# Side-chain replacements in a minibinder against an ImmA/IrrE peptidase

The target is an ImmA/IrrE family metallo-endopeptidase from Bifidobacterium.

Target sequence: MNVTYDDLLREASNSGIRVEECQLQQGLCGFYYEPKHLIVLDETMLDFQKRCTLCHELVHAHNHDQGCSPYGSKAERRARLYTALRLINPHEYAIAERMYGADSYLIACELDVTVQVIEDYKNWLHENVAPPALQHQQGE

Starting binder sequence: NPLLNLPRPTLVRAIMEVLTIVVVLQYVIEQEPDDDDNAEDIAEFLQTINQLLQANGLTGEERAQIEAGRREFEAFAKAYAERQRAKQ

All structures and binding outcomes here are computer predictions, not laboratory measurements.

## 1. What does Y27R/D35E do?

Predicted binding is greatly improved. In binder helix 1, Y27 rests against target E20, whereas the longer R27 hydrogen-bonds to the backbone of target E21. The binder's loop residue 35 loses its salt bridge to target K36, while binder T10 and V24 gain contact with target P70 and L38, respectively. Arginine plausibly suits this acidic strand, but neither replacement is tested alone. Both enter the running best.

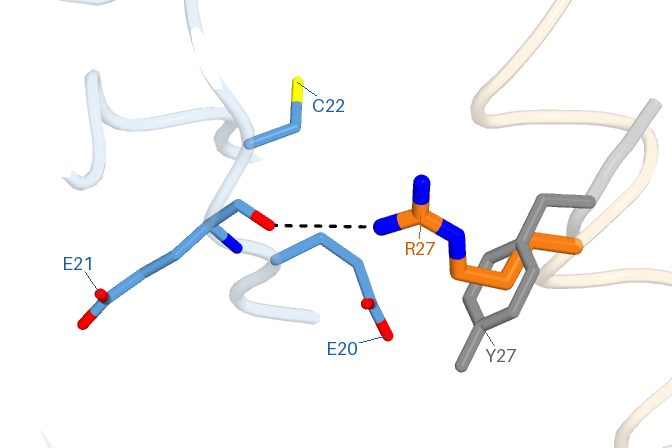
Y27R beside target E20, E21 and C22, with the old side chain gray, the new one orange and target residues blue. Only one of the repeated predictions is pictured each time, with dashes for its possible hydrogen bonds; a bond that most other predictions lack is treated as absent in the text.

## 2. How does E17N/E44D fare?

Predicted affinity is much lower. In binder helix 1, N17 still touches target F31 and C68 but lacks glutamate's hydrogen bond to the C68 backbone. In helix 2, residue 44 loses target P35. Binder V24 also leaves target E20 and L38. Both replacements shorten a side chain, so lost reach at either may matter.

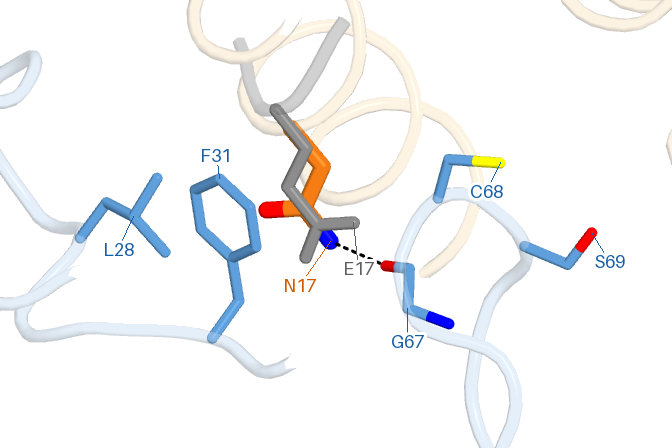
E17N with target L28, F31 and C68.

## 3. Does V18A change anything?

Predicted binding is essentially unchanged, and the running best keeps valine. V18, in binder helix 1, only grazes target C68, and alanine makes no lasting contact, so there seems little to lose.

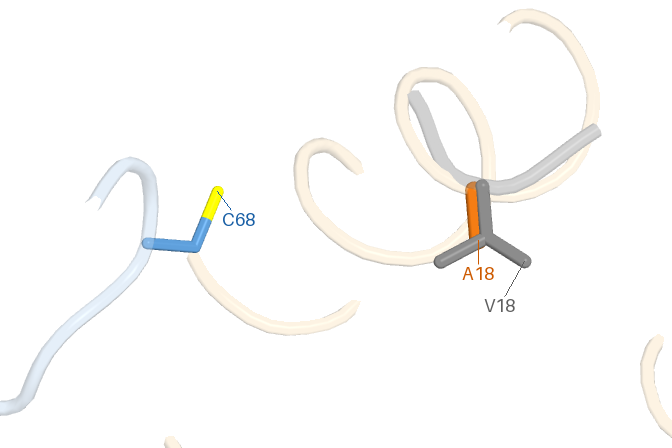
V18A near target C68.

## 4. What follows from T10F?

Predicted affinity stays about level, and the replacement is not kept. Threonine and phenylalanine both lie against target P70 from binder helix 1, so the larger ring apparently adds nothing useful.

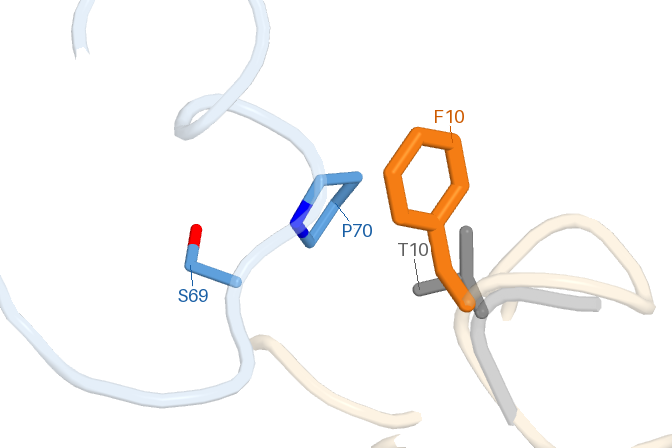
T10F beside target S69 and P70.

## 5. What happens with I21P?

Predicted binding is sharply reduced. Binder I21 normally nestles against target F31 and Y33, but this candidate cannot be placed reliably on the target. Proline lacks the backbone hydrogen needed for helical bonding and probably distorts helix 1.

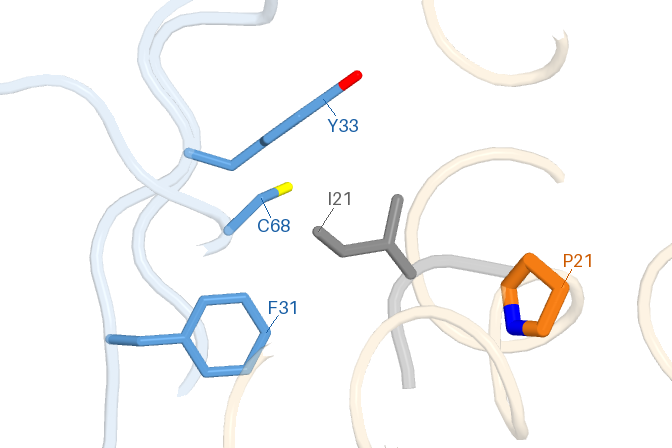
I21P laid onto the earlier design's pose, with target F31, Y33 and C68.

## 6. How does V28Y compare?

This candidate has far lower predicted affinity. V28, in binder helix 1, fits among target R18, E20 and K36. Tyrosine loses E20, and binder V24 parts from target E20 and L38. The ring may be too bulky to let the helix sit close.

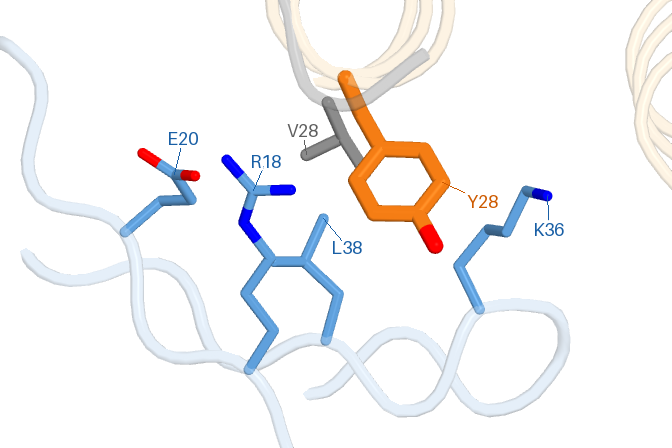
V28Y among target R18, E20, K36 and L38.

## 7. What is the effect of R13Y/E17F?

A large reduction in predicted binding follows. In binder helix 1, Y13 keeps arginine's contact with target L28. F17 adds target Y33 and G67 to its neighbors but cannot hydrogen-bond to the C68 backbone, and binder V24 again loses its partners. The added aromatic contact apparently fails to compensate, though either replacement could be responsible.

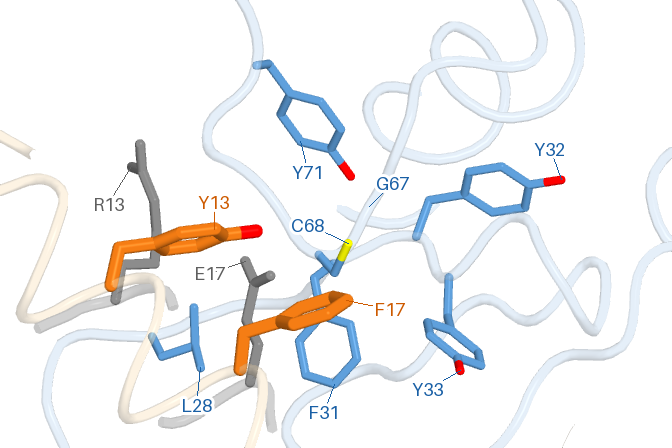
R13Y/E17F with target L28, F31, Y33, G67 and C68.

## 8. What does E17S do?

Predicted affinity is much lower. Binder E17 lies against target F31 and C68, while the short serine only brushes them and L28. The hydrogen bond to the C68 backbone disappears, as do binder V24's contacts. This single replacement suggests that glutamate's length or charge helps seat helix 1.

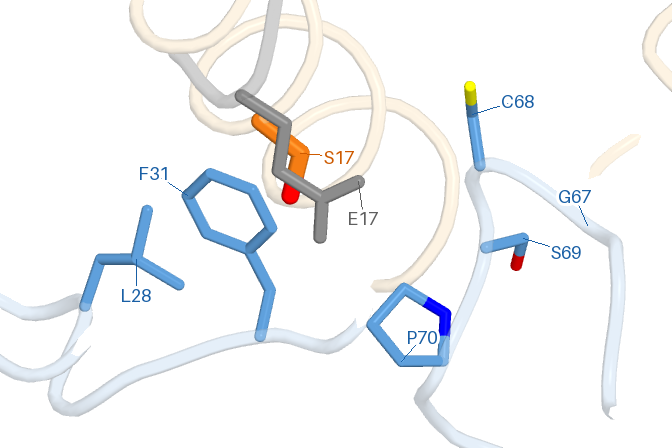
E17S near target L28, F31 and C68.

## 9. Does D41N matter?

Predicted binding is about the same, so aspartate stays. D41, in binder helix 2, forms a salt bridge with target K36, whereas neutral asparagine only skims P35 and K36. That bridge appears dispensable. So does binder E17's hydrogen bond to target C68, which is also lost here.

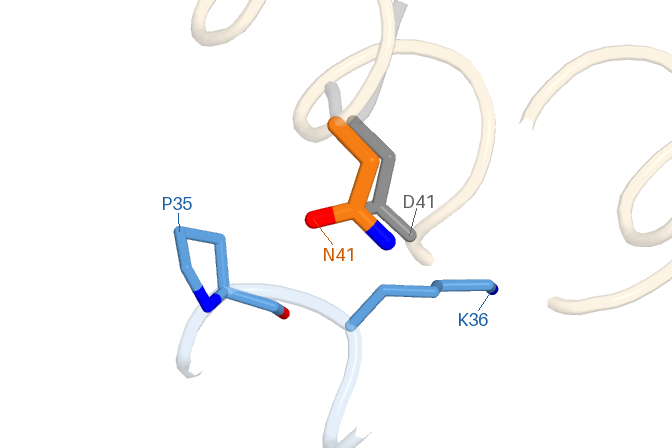
D41N beside target P35 and K36.

## 10. What about D41V?

Predicted binding is improved, and V41 joins the running best. Valine gives up the salt bridge but settles against both target P35 and K36, while binder E35 now pairs with K36. A nonpolar side chain probably suits the proline ring and lysine's hydrocarbon stem, since removing the charge with asparagine brings no gain.

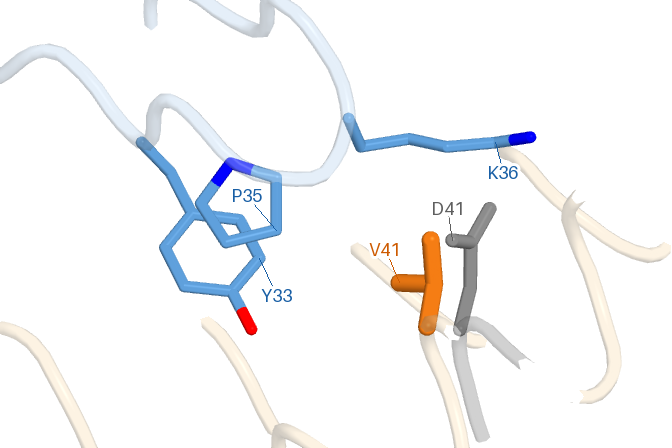
D41V with target Y33, P35 and K36.

## 11. How does A14V/V28I fare?

The pair lowers predicted affinity steeply. In binder helix 1, V14 meets target C68 more fully than alanine does, but I28 loses target E20. Other losses include binder R13's hydrogen bond to target G30, binder V24's contact with target E20 and binder E35's bridge to target K36. This candidate alone cannot separate the replacements.

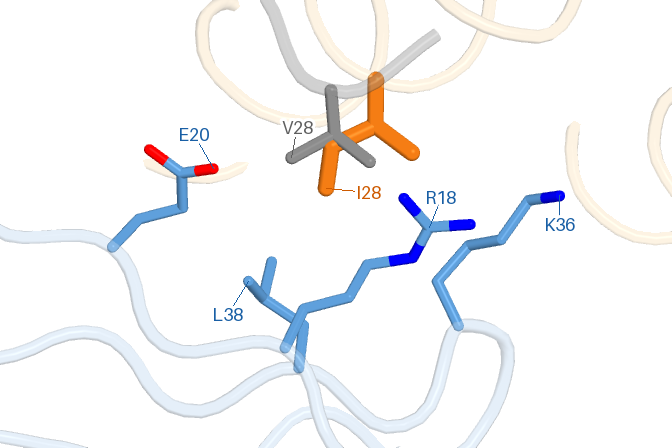
The V28I replacement with target R18, E20, K36 and L38.

## 12. What does V28I do alone?

Predicted binding is again greatly reduced, so A14V is not needed for the loss. Isoleucine retains target R18 and L38 but loses E20 and K36, which also part from binder V24 and E35, respectively. Even one extra carbon seems too much for this site.

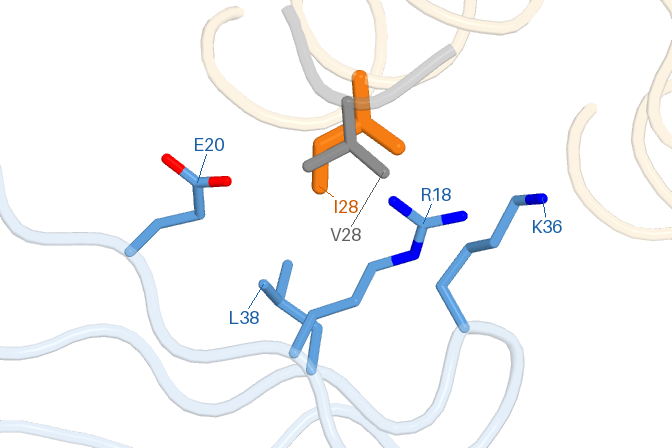
V28I among target R18, E20, K36 and L38.

## 13. What comes of E35Y/N38W?

Predicted affinity is far lower. In the running best, loop residue E35 forms salt bridges with target R18 and K36, and N38 in helix 2 hydrogen-bonds to that lysine. The candidate has no dependable modelled placement, so its contacts are unknown. Bulky aromatics may be poor substitutes for these polar partners, but their separate effects are unresolved.

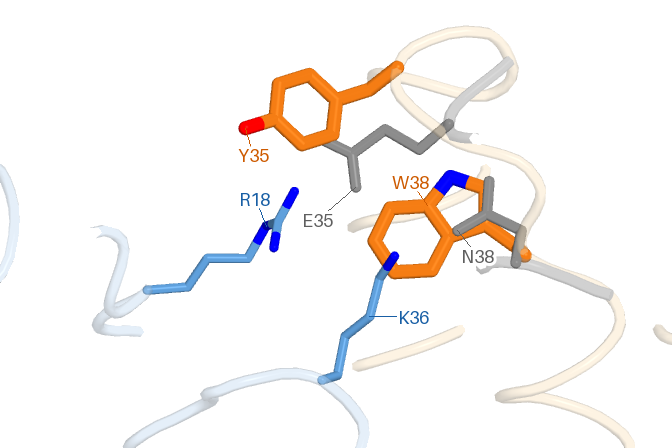
E35Y/N38W laid onto the earlier design's pose, beside target R18 and K36.

## 14. How does M16G/F45L compare?

Predicted binding is reduced. M16, in binder helix 1, lies along target Q25 and L28, while glycine hardly reaches L28. In helix 2, residue 45 only grazes target Y33 either way. Lost packing and glycine's flexibility are plausible causes, though F45L may contribute.

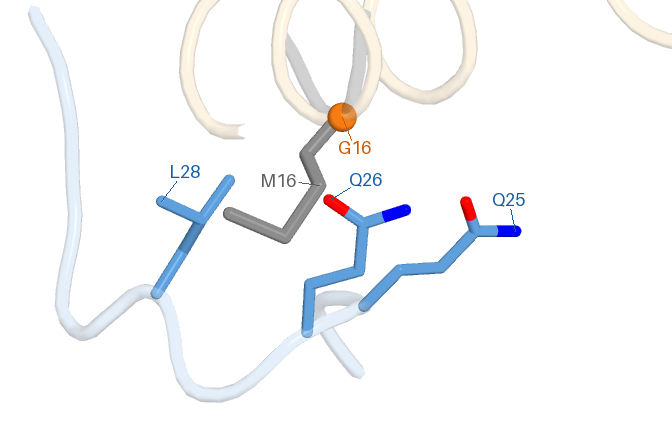
M16G near target Q25, Q26 and L28.

## 15. What happens with L6A?

Predicted affinity holds roughly steady, and leucine is retained. Shortening this binder loop residue removes its contact with target P70, and binder R27 loses a salt bridge to target E20. Neither interaction appears essential.

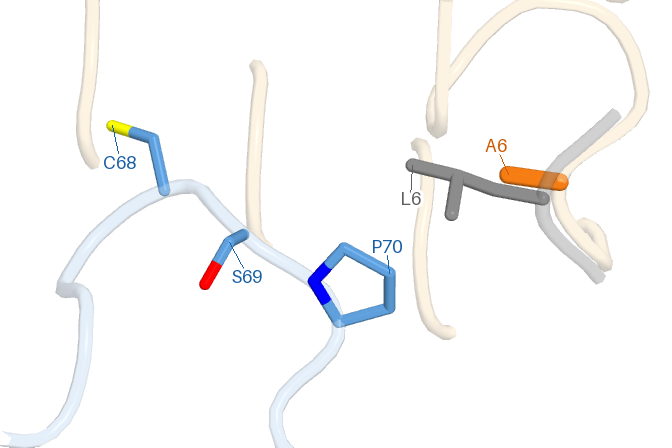
L6A beside target C68, S69 and P70.

## 16. What is the effect of M16H/R27H?

This candidate has lower predicted affinity. In binder helix 1, H16 keeps target Q25 but loses L28. H27 loses arginine's salt bridge to target E20 and its hydrogen bond to the E21 backbone. Histidine is more polar than methionine, and shorter and less charged than arginine, so either replacement could explain the decline.

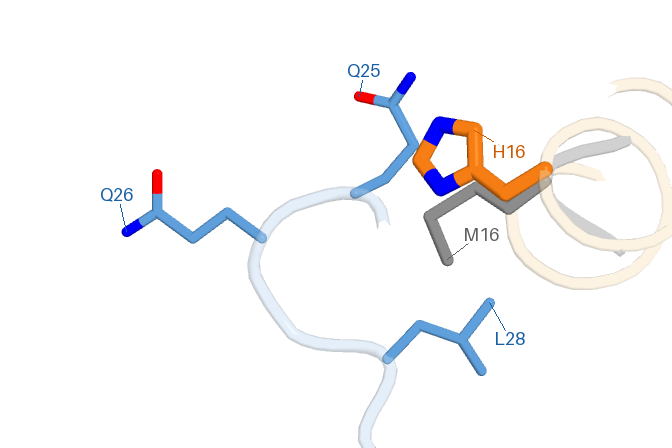
M16H with target Q25, Q26 and L28.

## 17. What follows from V28L/E32D?

Predicted binding is strongly reduced. Leucine at binder position 28 keeps target E20 and L38 but loses R18 and K36, and binder V24 again leaves E20. In the binder's loop, the shorter D32 loses glutamate's salt bridge to target R18. Crowding at 28 would fit the earlier candidates, but lost reach at 32 may also count.

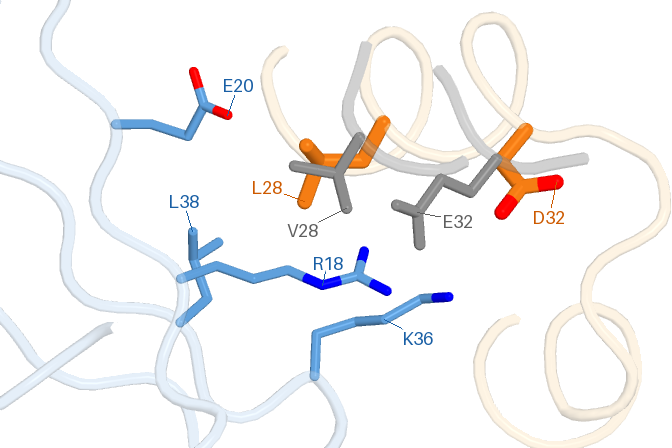
V28L/E32D among target R18, E20, K36 and L38.

## 18. How does L6Y fare?

Predicted affinity is lower. Tyrosine in this binder loop gives up leucine's contact with target P70 and merely brushes S69, whose backbone gains a hydrogen bond from binder E17. Alanine loses P70 without penalty, so the contacts do not explain this result. The ring may simply be hard to accommodate.

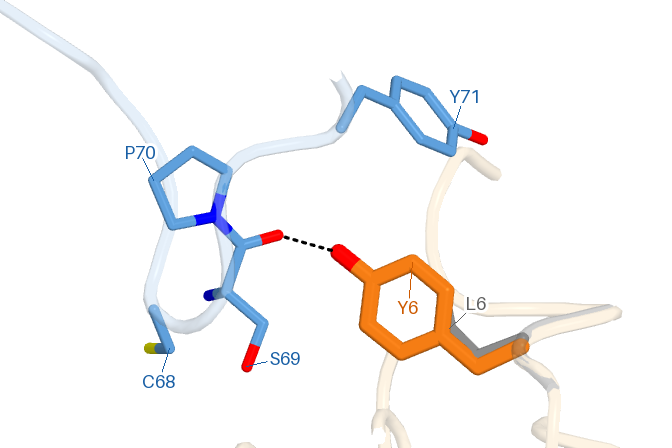
L6Y near target C68, S69, P70 and Y71.

## What does this target want from a binder?

The best design overall is candidate 10, carrying Y27R/D35E/D41V, with predicted binding greatly improved over the start.

Final binder sequence: NPLLNLPRPTLVRAIMEVLTIVVVLQRVIEQEPDEDDNAEVIAEFLQTINQLLQANGLTGEERAQIEAGRREFEAFAKAYAERQRAKQ

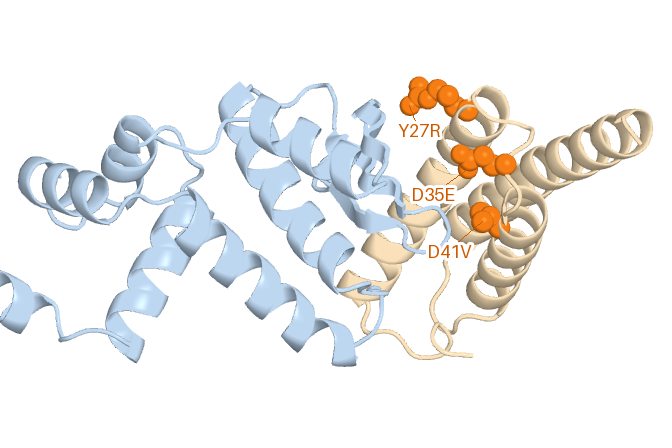
The whole final complex, with the target pale blue, the binder pale orange and the Y27R/D35E/D41V side chains as orange spheres.

The predictions favor an unbroken helix 1 carrying much of the interface, with E17 against target F31, I21 against target F31 and Y33, and V24 and V28 against target E20 and L38. Single replacements support glutamate over serine at 17 and a compact valine at 28. Paired replacements suggest, less firmly, a flexible nonpolar M16 beside target Q25 and L28, and a long, positive R27 beside target E20 and E21.

Around target R18 and K36, the favored design offers acidic E32 and E35 and polar N38, though these are tested only in pairs. At binder position 41, nonpolar valine against target P35 and K36 is preferred to aspartate or asparagine.

Binder positions 6 and 18 tolerate alanine, and 10 tolerates phenylalanine. The predictions argue against proline at 21, tyrosine at 6, trimming residue 17 and enlarging residue 28.